# Reading a Nanobody Interface on a Caspase Family Protein

The target was a caspase family protein from *Nonomuraea fuscirosea*, and the binder was a nanobody.

Target sequence: MSGGRKALIIANDVYENPSLGRLRSPVQDARALARALGDPGIGGFEVRVVHNEPAYQMAGHIEDFFLDAVPGGLLVLHLSCHGVKSESGELFFAARNTRPNRLGSTAVPADFVQRCMRGSRSRSIVLFLDCLPT

Starting nanobody, the first parent sequence: QVQLVESGGGLVQAGGSLRLSCAASGFTLSSYNTYWYRQAPGKEREWVAAIFRGTGFTRYADSVKGRFTISRDNAKNTVYLQMNSLKPEDTAVYYCNVGRYWTGGSNDNYWGQGTQVTVSA

This is the structural model for those sequences.
Amino acid sequence: MSGGRKALIIANDVYENPSLGRLRSPVQDARALARALGDPGIGGFEVRVVHNEPAYQMAGHIEDFFLDAVPGGLLVLHLSCHGVKSESGELFFAARNTRPNRLGSTAVPADFVQRCMRGSRSRSIVLFLDCLPT
Amino acid sequence: QVQLVESGGGLVQAGGSLRLSCAASGFTLSSYNTYWYRQAPGKEREWVAAIFRGTGFTRYADSVKGRFTISRDNAKNTVYLQMNSLKPEDTAVYYCNVGRYWTGGSNDNYWGQGTQVTVSA
């Protein structure tokens, strides 16, 4: 039971491309959530907070989070970032280096996250999307 | 002992091709995400390509997309970077890096020593 509760909180509020507006207080909100989830008297989660990384590192954190889960564990992924749609309507999660005209190489596809969730050994997964479309 | 050894660098004319290898010993490469980075003189190290252990997705920096291909041969415990249509701007020391971000609350991160690629005009 203990050690099976893991939370990954990703909060991106600094973007290299100025067309992606800053979200107010996502890092502070992430820290508050991490404190609550990690408190033994509240959540008892093993918590990691990641913020403002380039897309390839953000994707790596997400993949490893789901792939290294123990069976029977409870996983919480919280994403606080811009959501950006491609010209074909595909949803991407913005990272520090996201360029809206180059989403495939500079953002994390929602499909990638879904594939990571499907491949996880954990059957108890909660996804929180605190994402604004741009 | 964990070790990554890059090879395959050299001097090549613009428009040419090279294939870099990153051979791992002491661990199974397919258990890690593998990245290629490069560093030109006087510049910061920049990410070039990635292959993810779980999904098998490959990702590329904009500057190399369409020209470079990352791949993995599990039988040889080796990751490759096929570099086509090389430009003088690709001149750099190329580094192999493996990482795994969530191993009991810590990150595993290993680097090779690098291999020089020089592209002449």

Every structure and every binding effect described here was computed; none was measured. Residues are numbered sequentially along each chain, not by an antibody scheme.

## The glycines of CDR3

The first variant carried G104D and D108Y, both in CDR3. When these were put into the binder, predicted affinity for the target fell sharply. In the parent sequence, Gly104 only grazed the target's Glu46, and Asp108 had no lasting contact. The model gave no reliable pose for the variant, so its new contacts cannot be read. Placing a negative charge near Glu46 may have been unfavorable, but the two mutations were not separated. The parent sequence stayed as it was.

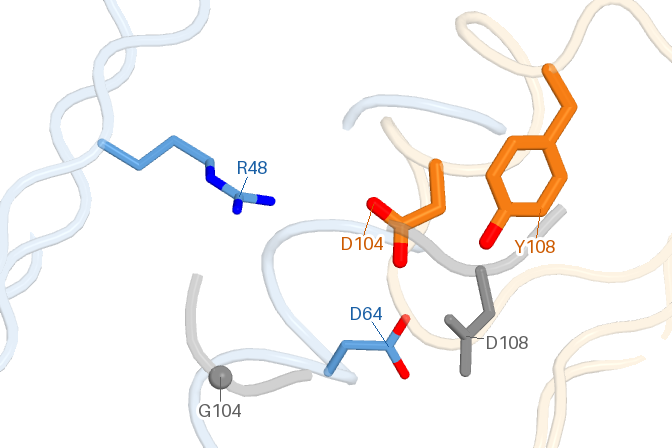
G104D and D108Y laid onto the earlier pose near target residues Arg48 and Asp64, with the old side chains in gray, the new ones in orange and the target's in blue. Throughout, dashed lines are the polar contacts of just the one model drawn; the discussion ignores those that don't recur across predictions.

The next variant carried a single CDR3 mutation, G105A. When introduced into this binder, it greatly impaired predicted binding. Gly105 had used its backbone to hydrogen-bond the target's Arg48. Alanine adds only a methyl group, yet the variant had no trustworthy pose. Perhaps this spot had little room for any side chain. Glycine was kept.

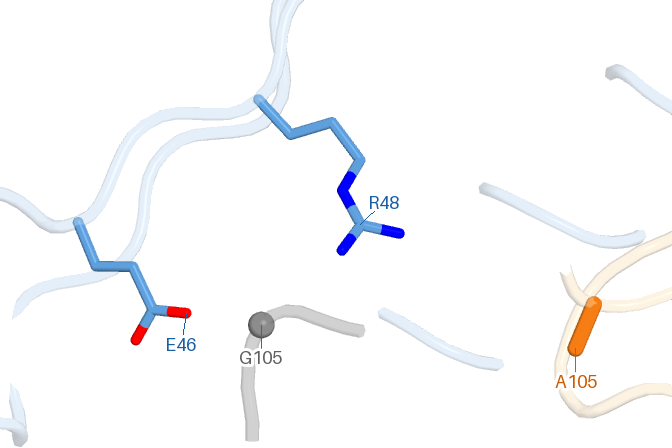
G105A laid onto the earlier pose, with target residues Glu46 and Arg48.

## CDR2 against the helical residues

F52W and R53L, in CDR2, were then combined with N107E in CDR3. Against the target, this form was predicted to perform far worse than the parent sequence. Phe52 had packed against Ala59, Gly60, Glu63 and Phe112 of the target. Arg53 had formed salt bridges with Asp64 and Asp68, and Asn107 a hydrogen bond to Arg48. No dependable pose emerged to show what replaced these contacts. Leucine has no charge to offer the two aspartates, which may have contributed, though the mutations were tested only together. None was kept.

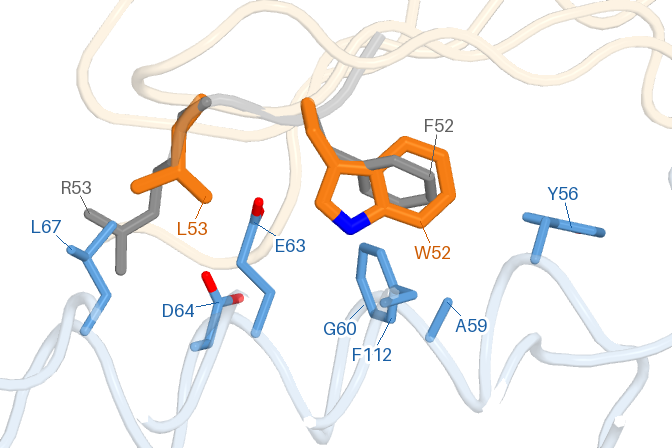
F52W and R53L laid onto the earlier pose, with target residues Tyr56, Ala59, Gly60, Glu63, Asp64, Leu67 and Phe112.

The next variant changed three CDR2 positions: F52L, R53K and R59Y. Its predicted affinity stood far above that of the parent sequence. Leu52 touched the same four target residues as Phe52 had. Lys53 kept its backbone hydrogen bond to Glu63 and its salt bridge with Asp64, but not the one with Asp68. Position 59 changed most. Arg59 had hydrogen-bonded the backbone of Gly104 and Ala107 and packed on Pro109; Tyr59 kept only the Ala107 bond but packed against Ala55, Tyr56, Ala59 and Ser105. Tyrosine's aromatic ring may suit that surface, although this trio alone could not show which mutation mattered. All three were carried into the new parent sequence.

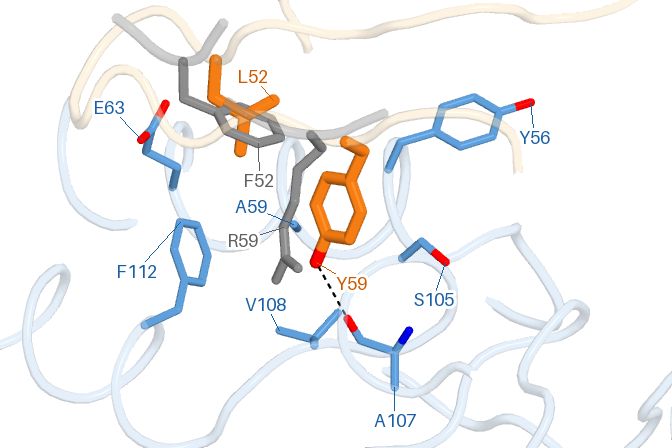
R59Y and F52L beside target residues Tyr56, Ala59, Glu63, Ser105, Ala107, Val108 and Phe112.

## The CDR3 side chains near Asp64

G99E and Y101R followed, both in CDR3. With them, the binder was predicted to bind the target more tightly. Gly99 had made no steady contact, and Glu99 came only lightly near Gln57 and Asp64. Tyr101 had packed on Gly60, His61 and Asp64, with backbone hydrogen bonds to Arg48 and Asp64. Arg101 kept all of that and added a salt bridge with Asp64 and a hydrogen bond to Gln57. Opposite charges offer a plausible reason for the gain, though Glu99's share is unknown. Both mutations were carried forward.

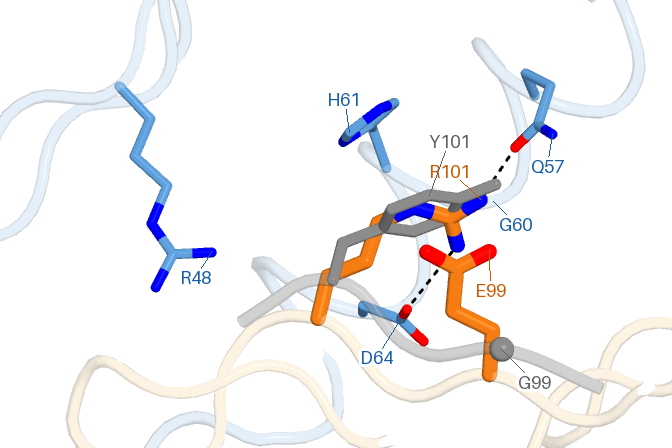
Y101R and G99E beside target residues Arg48, Gln57, Gly60, His61 and Asp64.

## Position 59 and the loop around Ala107

The next variant paired Y59E in CDR2 with N107Y in CDR3. Predicted binding, variant against parent sequence: a large advantage to the parent. Tyr59 had packed on Ala55, Tyr56, Ala59 and Ser105, with its side chain hydrogen-bonded to the backbone of Ala107, while Asn107 had hydrogen-bonded Arg48. The model could not place the variant with confidence. Glutamate lacks an aromatic ring for that packing, a possible factor, but N107Y may also have played a part. Neither was kept.

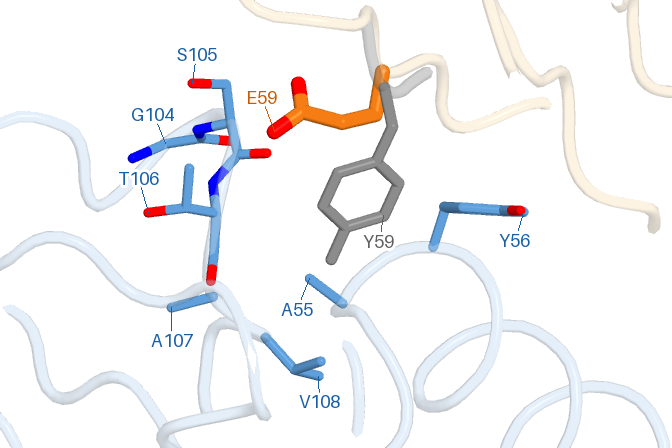
Y59E laid onto the earlier pose, with target residues Ala55, Tyr56, Gly104, Ser105, Thr106, Ala107 and Val108.

## CDR1 beside Asp64

N33H was tested alone in CDR1. When it was put into the binder, predicted affinity for the target rose. Asn33 had hydrogen-bonded Asp64; His33 kept that bond and also packed against the same aspartate. Nearby, Arg101 lost its packing on Asp64 and its backbone hydrogen bond there, and Trp102 lost contact with Lys6. Histidine's larger ring may have more than made up for those losses. The mutation joined the parent sequence.

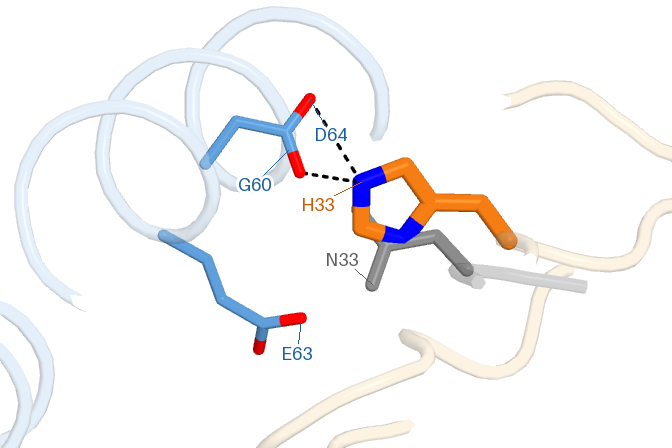
N33H beside target residues Gly60, Glu63 and Asp64.

## The outer part of CDR2

T55G and Y59R came next, both in CDR2. When introduced into this binder, they impaired predicted binding. Thr55 had hydrogen-bonded Glu63 through both backbone and side chain and had packed on Glu63 and Phe112; Gly55 held no steady contact. Arg59 kept only a hydrogen bond to the backbone of Gly104, losing the packing made by Tyr59. Glycine has no side chain with which to replace threonine's contacts, but the blame cannot be divided. Both mutations were dropped.

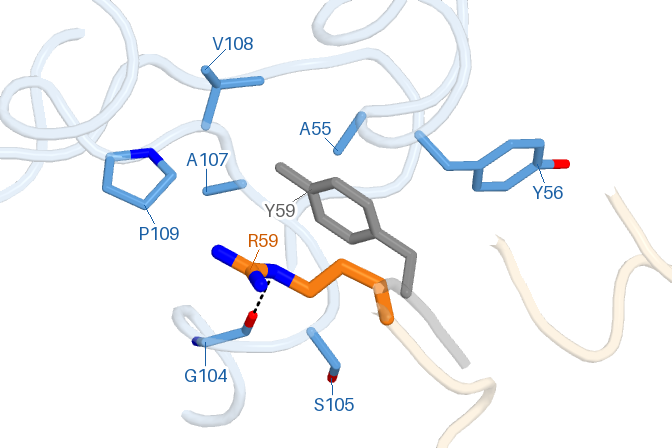
Y59R beside target residues Ala55, Tyr56, Gly104, Ser105, Ala107, Val108 and Pro109.

Y59F was then paired with R101Q in CDR3. Against the target, this form was predicted to perform worse than the parent sequence. Phe59 still packed on Ala55, Tyr56 and Ala59, but lost Ser105 and the hydrogen bond to Ala107. Gln101 kept the parent's hydrogen bond to His61 but not its packing there, nor the salt bridge with Asp64. Phenylalanine has no hydroxyl and glutamine no charge, so either loss could have contributed. Neither mutation was kept.

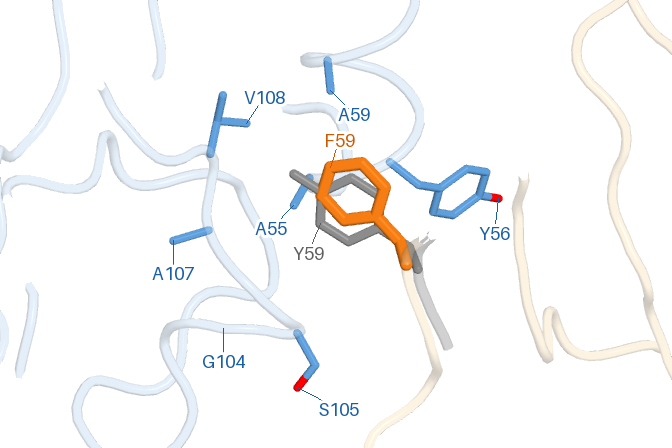
Y59F beside target residues Ala55, Tyr56, Ala59, Gly104, Ser105, Ala107 and Val108.

F57P was tested alone. Its predicted affinity stood far below that of the parent sequence. Phe57 had packed on Pro109 and Phe112, and Pro57 kept only Phe112. The disturbance also spread to Thr55, which lost its hydrogen bonds to Glu63 and its packing on Phe112. Proline's rigid ring may have forced this stretch of CDR2 into a less suitable shape. Phenylalanine remained.

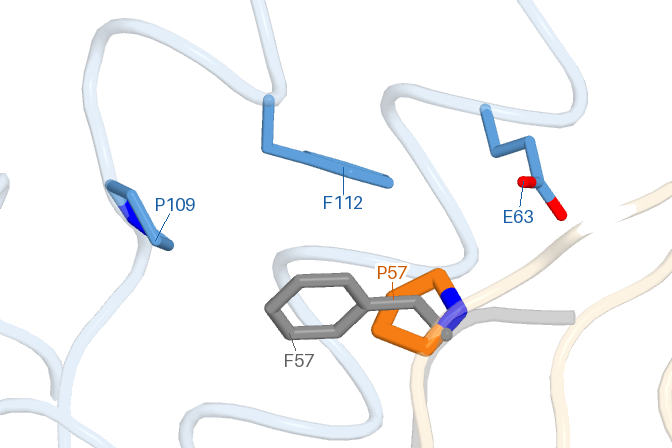
F57P beside target residues Glu63, Pro109 and Phe112.

## The aromatic contact with Tyr56

The next variant joined Y35W in CDR1 to T103P in CDR3. With these, the binder was predicted to bind the target about as tightly as before. Trp35 packed on Tyr56 just as Tyr35 had, which fits one aromatic side chain standing in for another. Thr103 had only skimmed Lys6 and Glu46, and Pro103 made no steady contact. The parent sequence was left unchanged.

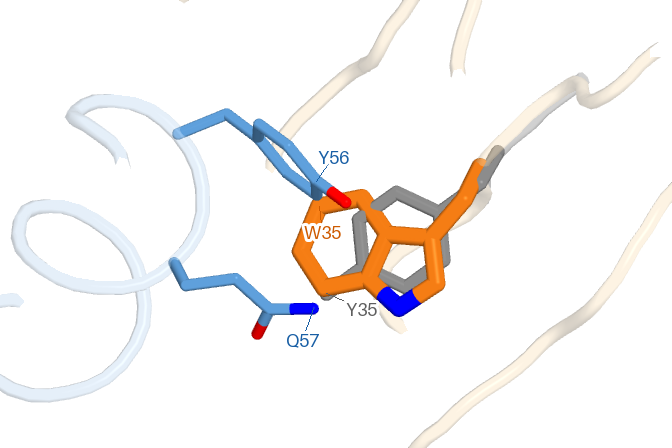
Y35W beside target residues Tyr56 and Gln57.

## CDR2 and its neighbors

L52F, K53R and Y59R then appeared together, restoring the starting residues at three CDR2 positions. Predicted binding, variant against parent sequence: a large advantage to the parent. Phe52 gained Tyr56 but lost Glu63. Arg53 kept its hydrogen bond and both salt bridges and added packing on Leu67. Arg59 only brushed Gly104, Pro109 and Phe112, so the packing made by Tyr59 was gone. That loss may have mattered most, since position 53 gave up nothing, but the trio did not prove it. The parent residues stayed.

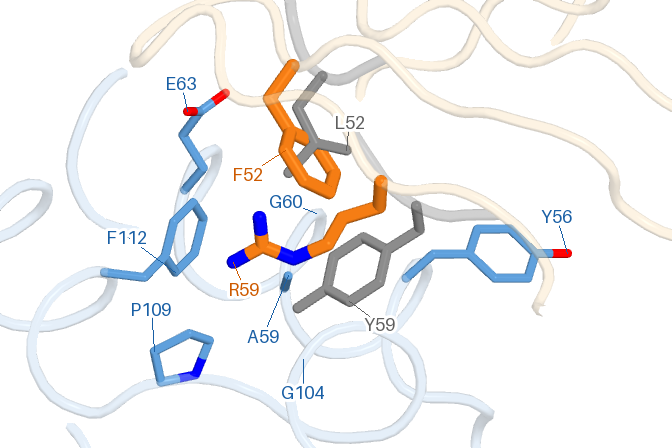
Y59R and L52F beside target residues Tyr56, Ala59, Gly60, Glu63, Gly104, Pro109 and Phe112.

A50G in CDR2 was next combined with R101V in CDR3. When both were put into the binder, predicted affinity for the target fell. Gly50 lost the packing of Ala50 on Tyr56. Val101 packed on Arg48 and His61 and hydrogen-bonded Asp64 through its backbone, but the salt bridge was gone. An uncharged valine cannot pair with Asp64 as arginine did, a likely contributor alongside A50G. Neither was carried forward.

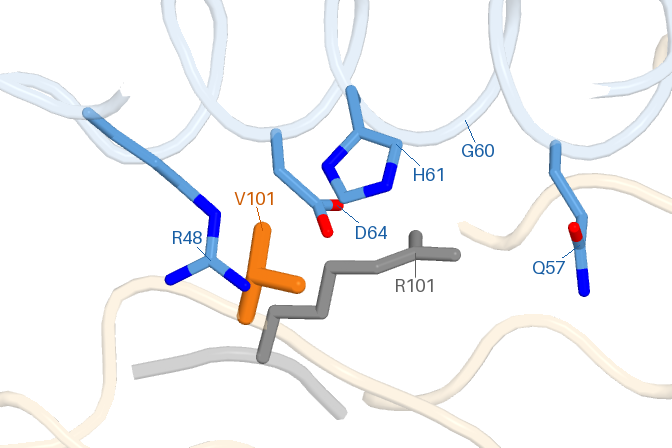
R101V beside target residues Arg48, Gln57, Gly60, His61 and Asp64.

Y59R was then tested by itself. When introduced into this binder, it greatly impaired predicted binding. Arg59 was far from idle: it hydrogen-bonded the backbone of Gly104 and Ala107 and packed on Gly104, Ser105 and Pro109. It nevertheless lost Ala55, Tyr56 and Ala59, where a charged, flexible chain may be a poorer partner than an aromatic ring. Arg101 also lost its salt bridge with Asp64. The contacts do not explain why this single mutation fared worse than its earlier pairing with T55G. Tyrosine was retained.

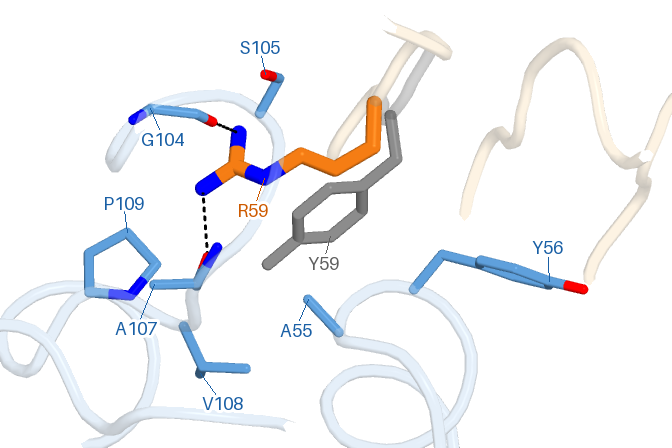
Y59R, tested alone, beside target residues Ala55, Tyr56, Gly104, Ser105, Ala107, Val108 and Pro109.

The next variant combined H33N in CDR1 with L52K and T55I in CDR2. Against the target, it was predicted to perform far worse than the parent sequence. His33 had contacted Asp64, Leu52 had packed on Ala59, Gly60, Glu63 and Phe112, and Thr55 had bonded to Glu63. With no confident placement of the variant, the replacements' contacts remain unknown. Lysine's charge may have sat poorly where leucine had packed, but no single mutation can be blamed. The parent sequence stood.

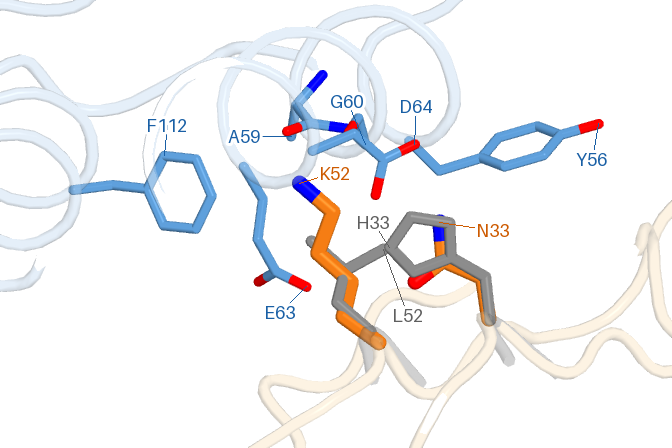
L52K and H33N laid onto the earlier pose, with target residues Tyr56, Ala59, Gly60, Glu63, Asp64 and Phe112.

## The resulting binder

The overall best design was therefore the parent sequence reached with N33H. Relative to the start, it carried N33H, F52L, R53K, R59Y, G99E and Y101R, and it was predicted to bind far better.

Final nanobody: QVQLVESGGGLVQAGGSLRLSCAASGFTLSSYHTYWYRQAPGKEREWVAAILKGTGFTYYADSVKGRFTISRDNAKNTVYLQMNSLKPEDTAVYYCNVERRWTGGSNDNYWGQGTQVTVSA

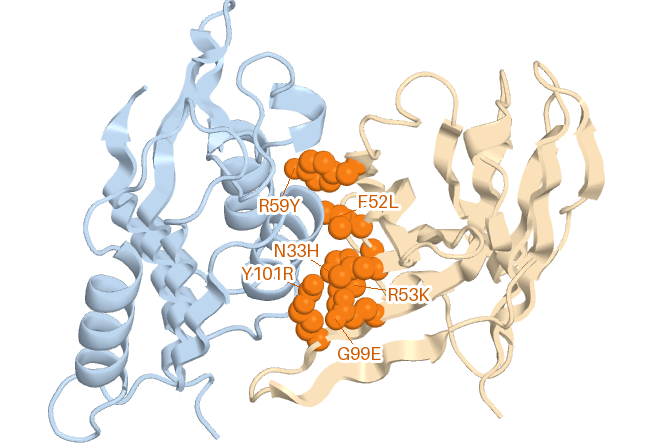
The whole final complex, with the target in pale blue, the binder in pale orange and the side chains that differ from the start as orange spheres.

## What this target wants from a binder

The predictions most clearly favor tyrosine at binder position 59, where an aromatic ring can pack near the target's Ala55, Tyr56 and Ala59 and a hydroxyl can reach the Ala107 backbone. Arginine lost there even when tested alone; glutamate and phenylalanine also lost, but only alongside other mutations.

Around the target's Asp64, they favor histidine at position 33 and a positive charge at positions 53 and 101. The case for histidine rests on a single-mutation test; the other two rest on combinations. Lysine and arginine both kept a salt bridge at position 53, so the choice between them is unsettled.

Leucine at 52 and threonine at 55 belong to the best design, but neither was tested in isolation. Phenylalanine at 57 and glycine at 105 have firmer support: proline and alanine, respectively, were each predicted to be costly on their own. Position 35 appears to accept either tyrosine or tryptophan.

The predictions advise against giving up the aromatic ring at 59, stiffening CDR2 with proline at 57, or adding even a small side chain at 105. More tentatively, they caution against removing the positive charge facing Asp64 or adding a negative one near Glu46.